The starting design was a nanobody that sat against a helical stretch of its target, a NIPSNAP family protein from Sphingomonas. Every structure described here, and every verdict on whether binding rose, fell or held, was computed rather than measured.

Target: MAKITITDIIDAAPGRAAEVHKAYMDDYAPTARARGMELEQALISPPIYLTGQSNRLTFVWSVPDTAGFWKARLGGAGMPAVRGFWAKIAPLVVWRDRRAHEEAAAHV

Starting nanobody: QVQLQESGGGLVQAGGSLRLSCAASGSTSGIDYMGWYRQAPGKEREQVAGIVLGRLRIYADSVKGRFTISRDNDTVYLQMNSLKPEDTAVYYCAAFEINRRNGEPSKEYWGQGTQVTVSS

Predicted structure:
């Protein structure tokens, strides 16, 4: 059974990527783990925190299957902290996107 | 403009059963999810069970095997068997319109809640 990958891509406001990373790991990540998501990677590009320019943060999560994906996405509806987190960090974020993926068939 | 009406709550002894109903009315054609959440005193509201896109049934681990969700038209039912005192909570019906690309609820509709009390 193929894992579902959930990726948060965040372009931080210039010089603010370390703050975004800390807030995400302190305030968001525990709520995601409580909903059955497992953090696979937390990535920054370029591979140094910039002081006057934007960094891109990429948080790669997994859930075990399609049901796990929908449970995690819809479980947050009962958690005001999840909605509050994204509103709180919005001033530190230039752009963000969330994507979900299942492994594609290798031969088709 | 979706309105949700719950029914079926009440007091029951441990090991007993209850069936909750939630009827949706109004502009229901856009509803992609219907399900149940519950909130016990001093705890956060938690997902119990739901039907996603009319196909996928999901259950919290704590209720799997004991609770069954079903749907008939715009009414969803939660059959709760083998009830335990820890199932005591206010149960809320929820209906969502969902951005199908990313799974985010785009509109949320909630019922007023129905009390379920399980005594030992």

Residues were numbered sequentially along each chain, not by an antibody scheme. The binder's Val52, Leu53, Leu56 and Ile98 gathered around target Trp70, while its Tyr33, Phe96 and Ile98 covered target Leu74. In the binder's framework, Tyr37 hydrogen-bonded to the backbone of that leucine. Salt bridges joined binder Asp61, Glu104 and Glu108 to target Lys71, Arg73 and Arg83, respectively. This design was the first baseline, the best design so far from which each mutant was made and against which it was judged.

## Mutant 1: positions 33, 52 and 58

Checked in silico, tyrosine 33 to serine, valine 52 to histidine and isoleucine 58 to arginine looked like a downgrade. The original residues had lain against target Leu74, Trp70 and Lys71, respectively, and the mutant could not be placed reliably. Lost nonpolar surface or a positive charge beside Lys71 may have been responsible.

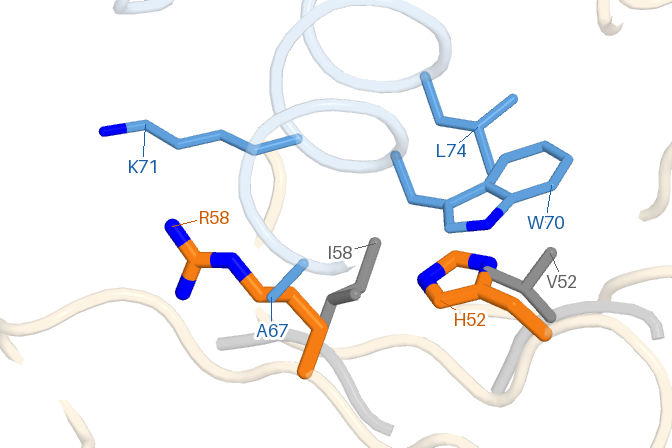
Isoleucine 58 to arginine and valine 52 to histidine, with old side chains gray, new ones orange, and target Ala67, Trp70, Lys71 and Leu74 blue. These views use one predicted model apiece and draw its polar contacts as dashes; only those that persist from model to model count as bonds in the text.

## Mutant 2: position 33

With tyrosine 33 to leucine, the binder's predicted hold tightened. This CDR1 position had touched only Leu74 on the target and now reached Trp70 as well, suggesting that leucine fitted the hydrophobic patch better than the bulkier ring. Binder Ile58 also gained target Leu74 and binder Asn102 met target Arg99, although some framework packing was lost. The mutant became the baseline.

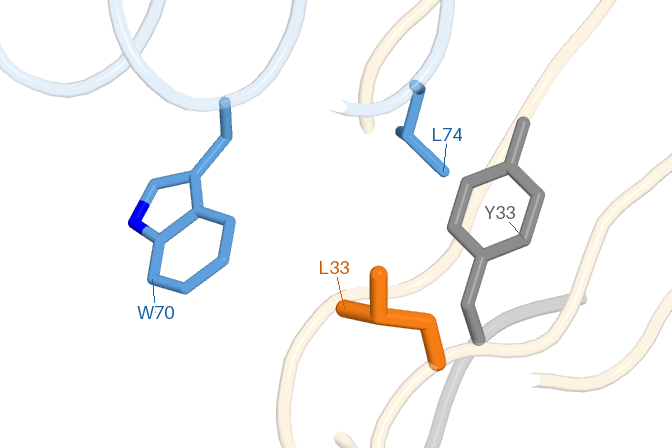
Tyrosine 33 to leucine, beside target Trp70 and Leu74.

## Mutant 3: positions 52, 56 and 96

As for valine 52 to isoleucine, leucine 56 to glycine and phenylalanine 96 to histidine, this mutant was predicted to bind far more loosely. Binder Val52 and Leu56 had rested on target Trp70, and binder Phe96 on target Ala77. No dependable complex emerged, possibly because glycine and histidine offered less hydrophobic cover.

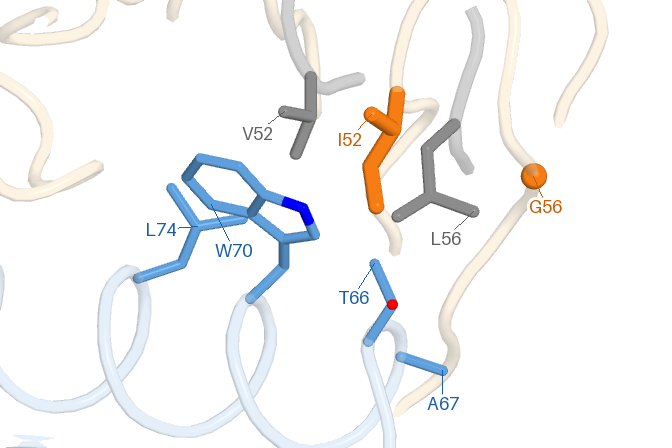
Valine 52 to isoleucine and leucine 56 to glycine, near target Thr66, Ala67, Trp70 and Leu74.

## Mutant 4: positions 58, 103 and 105

The mutant combining isoleucine 58 to phenylalanine, glycine 103 to leucine and proline 105 to phenylalanine was expected to bind more strongly. In CDR2, Phe58 kept the isoleucine's contacts with target Trp70, Lys71 and Leu74, but not Ala67.

In CDR3, the glycine and proline had only grazed the target. Now Leu103 lay against target Phe69, Arg99 and Ala100, its backbone hydrogen-bonded to target Arg73, and Phe105 covered target Arg73, Leu74 and Ala77. Burying these larger nonpolar side chains plausibly helped, though no single replacement could be credited. All three entered the baseline.

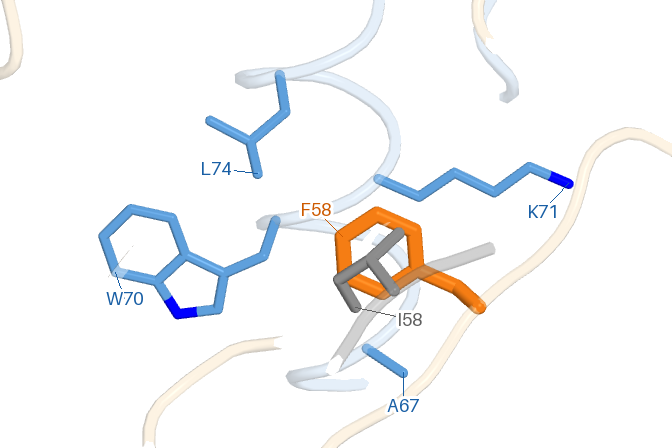
Isoleucine 58 to phenylalanine, with target Ala67, Trp70, Lys71 and Leu74.

## Mutant 5: positions 56, 96 and 102

On computation, leucine 56 to asparagine, phenylalanine 96 to tyrosine and asparagine 102 to serine appeared to be a large step down. Binder Leu56 had covered target Thr66, Ala67 and Trp70, binder Phe96 had covered target Leu74 and Ala77, and binder Asn102 had merely brushed a target strand. The mutant had no trustworthy placement, perhaps because polar groups had entered both nonpolar contacts.

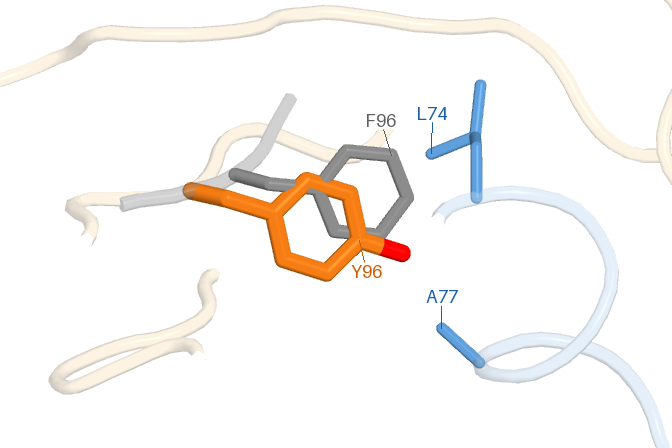
Phenylalanine 96 to tyrosine, beside target Leu74 and Ala77.

## Mutant 6: position 33

With leucine 33 to isoleucine, the modelled hold loosened. In this baseline the leucine touched only target Trp70, whereas isoleucine touched target Leu74 too, so the contacts did not explain the loss. Branching next to the backbone may have suited the position less well.

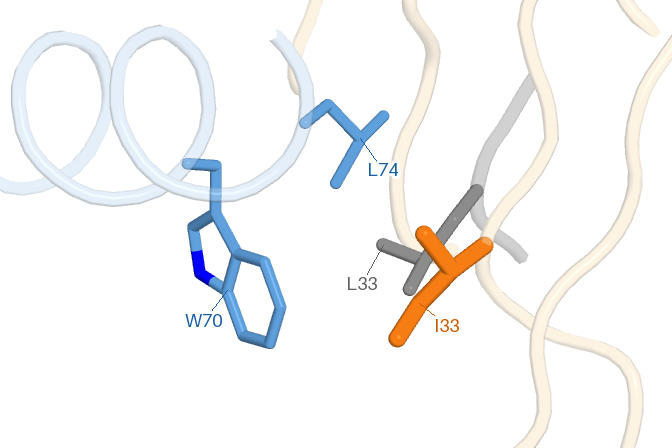
Leucine 33 to isoleucine, beside target Trp70 and Leu74.

## Mutant 7: position 106

In the case of serine 106 to methionine, predicted binding was about that of the baseline. Neither side chain made lasting contact with the target, which probably left methionine's extra surface unused. Serine was retained.

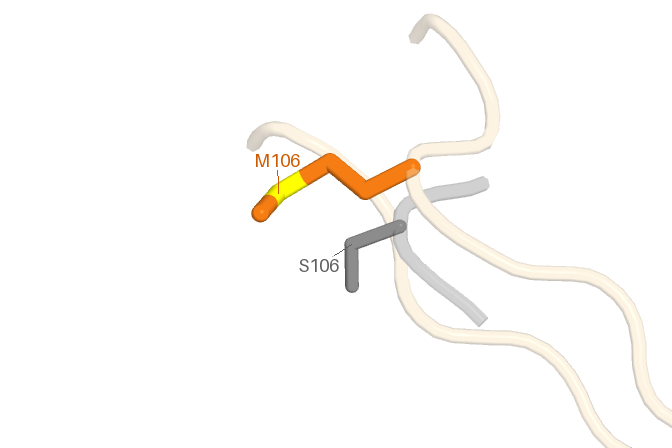
Serine 106 to methionine, with no target residue near enough to draw.

## Mutant 8: position 56

The leucine 56 to glycine mutant was expected to bind much less strongly. It lacked the side chain that had spanned target Thr66, Ala67 and Trp70, and no reliable binding geometry was found. This lone replacement marked binder Leu56 as a likely anchor, although glycine may also have made CDR2 too flexible. It could have sufficed to explain mutant 3.

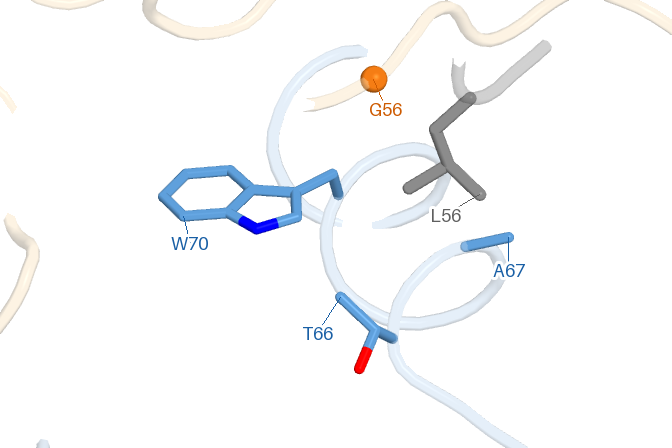
Leucine 56 to glycine, near target Thr66, Ala67 and Trp70.

## Mutant 9: positions 56, 58 and 102

Assessed in silico, leucine 56 to glutamate, phenylalanine 58 to tyrosine and asparagine 102 to glutamine looked like a severe downgrade. Binder Leu56 and Phe58 had both leaned on target Trp70, while binder Asn102 had scarcely reached target Asp97 and Arg98. The new complex was too uncertain to read, but the cost of burying a carboxylate at position 56 was a plausible cause.

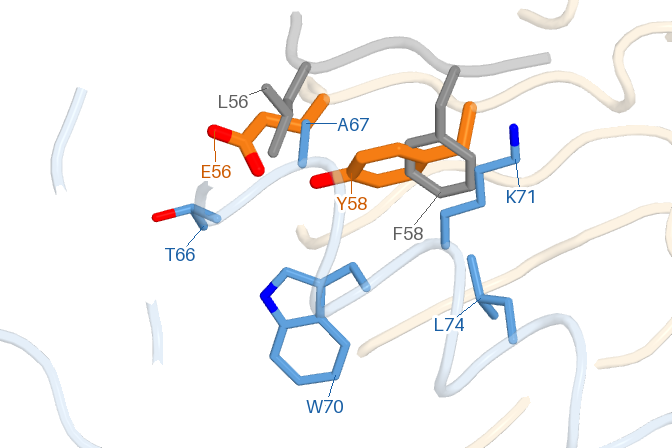
Phenylalanine 58 to tyrosine and leucine 56 to glutamate, with target Thr66, Ala67, Trp70, Lys71 and Leu74.

## Mutant 10: positions 57, 104 and 106

With arginine 57 to threonine, glutamate 104 to alanine and serine 106 to methionine, the computed grip tightened. Binder Thr57 just brushed target Ala67, where arginine had made no stable contact. Position 104 gave up its salt bridge to target Arg73, but the alanine hydrogen-bonded to that residue through its backbone and rested on target Arg96. Binder Met106, unlike serine, settled on target Arg73 and Leu74 as binder Phe105 left them.

Nearby, binder Asn102 gained hydrogen bonds to target Asp97 and the backbone of target Arg96 and Arg98. Since methionine alone had changed little, the gain seemed to depend on its companions, perhaps through a reseating of CDR3. This mutant became the baseline.

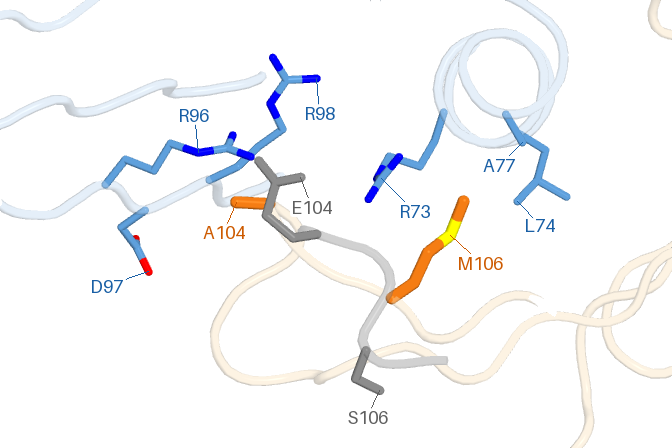
Glutamate 104 to alanine and serine 106 to methionine, with the old binder laid onto the new pose, near target Arg73, Leu74, Ala77 and Arg96 to Arg98.

## Mutant 11: positions 33, 59 and 98

For leucine 33 to isoleucine, tyrosine 59 to histidine and isoleucine 98 to valine, the prediction was looser binding. Binder His59 preserved its backbone hydrogen bond to target Lys71 and binder Val98 still met target Trp70, but binder Ala104 slipped off target Arg96. Isoleucine at 33 again added target Leu74 and, having been unfavorable alone, probably contributed to the decline.

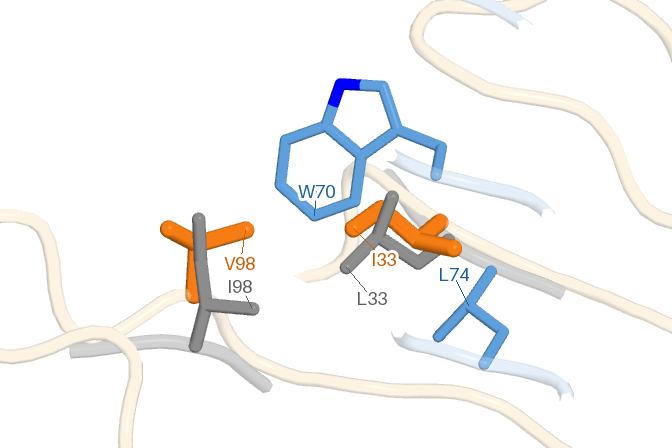
Leucine 33 to isoleucine and isoleucine 98 to valine, beside target Trp70 and Leu74.

## Mutant 12: position 30

The glycine 30 to serine mutant was expected to bind about as strongly as the baseline. This CDR1 position had no persistent partner on the target before or after, and the replacement was not kept.

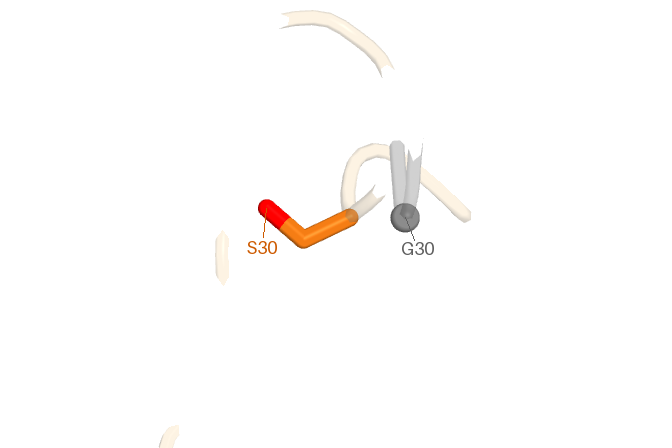
Glycine 30 to serine, with no target residue within drawing range.

## Mutant 13: positions 101, 104 and 106

When modelled, arginine 101 to tryptophan, alanine 104 to aspartate and methionine 106 to valine looked like a step down. Position 101 kept its backbone hydrogen bond to target Arg99. Despite its charge, binder Asp104 only skimmed target Arg73, and the shorter Val106 lost methionine's packing on target Arg73 and Leu74. Binder Phe105 returned to those residues, while binder Asn102 lost its bonds to target Arg96 and Asp97. The CDR3 arrangement of mutant 10 thus seemed partly undone.

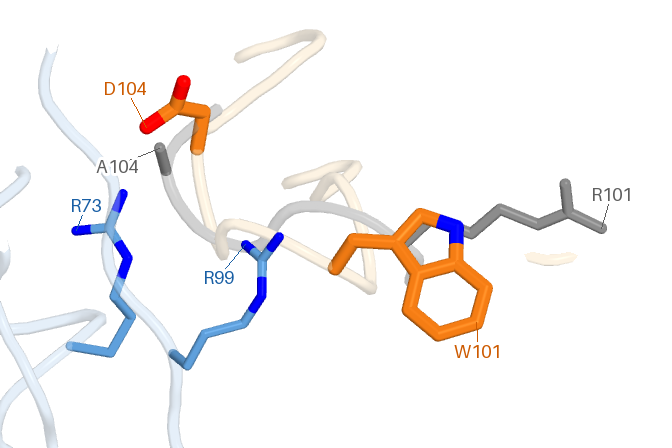
Alanine 104 to aspartate and arginine 101 to tryptophan, with the old binder laid onto the new pose, near target Arg73 and Arg99.

## Mutant 14: positions 56, 102 and 106

With leucine 56 to lysine, asparagine 102 to tryptophan and methionine 106 to tyrosine, the predicted hold loosened sharply. Binder Leu56 had covered target Thr66 and Ala67, Asn102 had bonded to the target strand, and Met106 had lain on target Arg73 and Leu74. No credible complex was obtained. Charge at 56 or crowding by the new rings could each have been at fault.

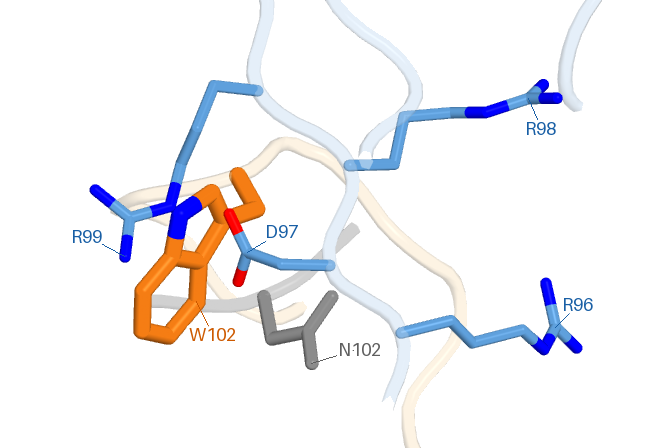
Asparagine 102 to tryptophan, with the mutant laid onto the earlier pose, beside target Arg96 to Arg99.

## Mutant 15: positions 33, 58 and 105

As for leucine 33 to tyrosine, phenylalanine 58 to tyrosine and phenylalanine 105 to leucine, computed binding was looser. Binder Tyr33 touched target Leu74 as well as Trp70, and Tyr58 kept the phenylalanine's partners. Position 105 lost its contact with target Arg96, and the backbone of binder Ala104 lost its bond to target Arg73. Either these CDR3 losses or the reversal of mutant 2 may have mattered.

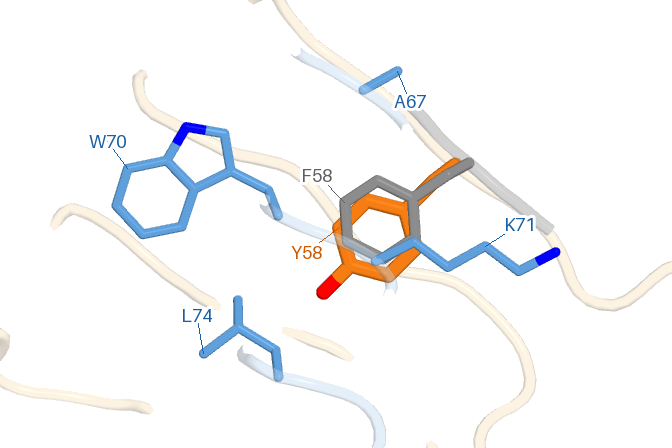
Phenylalanine 58 to tyrosine, with target Ala67, Trp70, Lys71 and Leu74.

## Mutant 16: positions 33, 58 and 98

The mutant carrying leucine 33 to isoleucine, phenylalanine 58 to proline and isoleucine 98 to methionine was expected to bind less strongly. Proline retained target Lys71 but lost Trp70 and Leu74, and binder Gln47 no longer bonded to that lysine's backbone. Binder Met98 stayed on target Trp70, and Ile33 again added target Leu74. Losing the ring may have compounded the cost of isoleucine at 33.

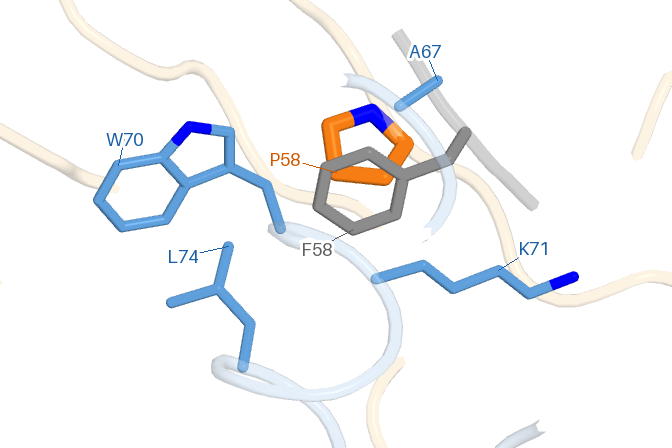
Phenylalanine 58 to proline, with target Ala67, Trp70, Lys71 and Leu74.

## Mutant 17: position 53

Checked computationally, leucine 53 to glycine appeared to make little difference. Although the leucine had touched target Trp70 in the starting design, it no longer did so consistently, so its removal probably cost no packing. The baseline kept leucine.

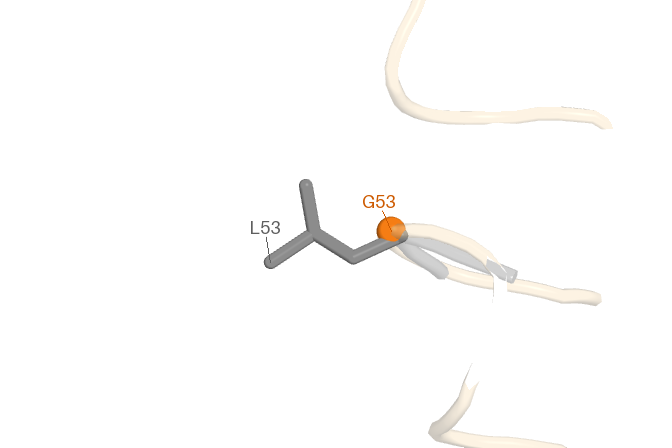
Leucine 53 to glycine, with no target residue close enough to show.

## Mutant 18: positions 33, 102 and 103

With leucine 33 to aspartate, asparagine 102 to glycine and leucine 103 to methionine, the modelled grip weakened. Position 33 lost target Trp70, and glycine could not reproduce the asparagine's hydrogen bonds to the target strand. Binder Met103 preserved the leucine's contacts, including target Phe69 and Ala100, while binder Ala104 shifted its backbone bond from target Arg73 to Arg96. Positions 33 and 102 were therefore the likelier causes.

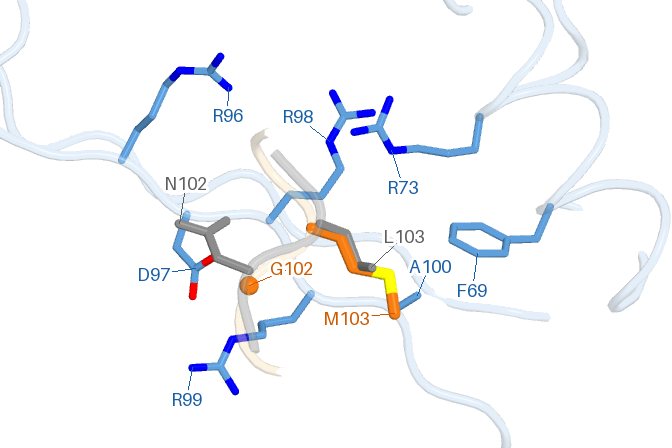
Leucine 103 to methionine and asparagine 102 to glycine, near target Phe69, Arg73 and Arg96 to Ala100.

## What the target favored

The best design was mutant 10, which also carried the replacements of mutants 2 and 4. It was predicted to bind far better than the start, with moderate confidence in its modelled interface.

Final nanobody: QVQLQESGGGLVQAGGSLRLSCAASGSTSGIDLMGWYRQAPGKEREQVAGIVLGRLTFYADSVKGRFTISRDNDTVYLQMNSLKPEDTAVYYCAAFEINRRNLAFMKEYWGQGTQVTVSS

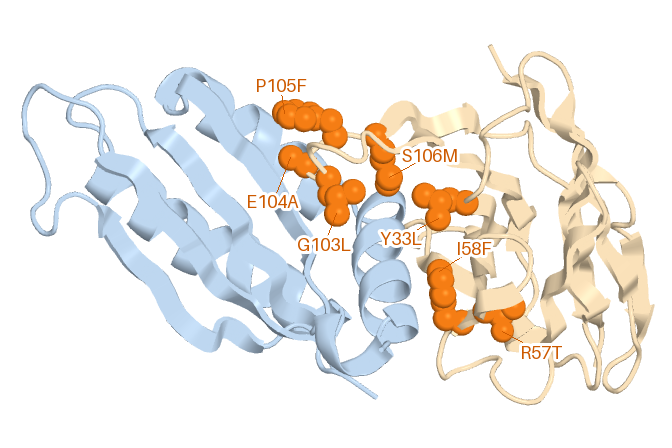
The whole final complex, with the target pale blue, the binder pale orange and side chains that differ from the start as orange spheres.

The predictions favored hydrophobic cover over the target's helical face, centered on Trp70 and Leu74. On the binder this meant leucine at 56, leucine rather than isoleucine or tyrosine at 33, and support from Val52, Phe58, Phe96 and Ile98. Polar contacts bordered this patch, with binder Gln47, Asp61 and the backbone of Tyr59 engaging target Lys71, and binder Tyr37 bonding to the backbone of target Leu74.

They also favored a CDR3 that bridged the target's helix and strand. Binder Asn102 supplied hydrogen bonds, Leu103 covered target Phe69, a small neutral Ala104 stood in place of an acid, and the large nonpolar Phe105 and Met106 lay against target Arg96 and Arg73, respectively. These preferences, like that for Phe58, came from combined replacements and were less certain individually.

The clearest thing to avoid was loss of binder Leu56, since every mutant with glycine, a polar residue or a charge there fared far worse in prediction. Mutants with small polar residues at 33, or without Asn102, were also disfavored, though always alongside other changes. Single replacements at positions that were out of contact with the target made little predicted difference.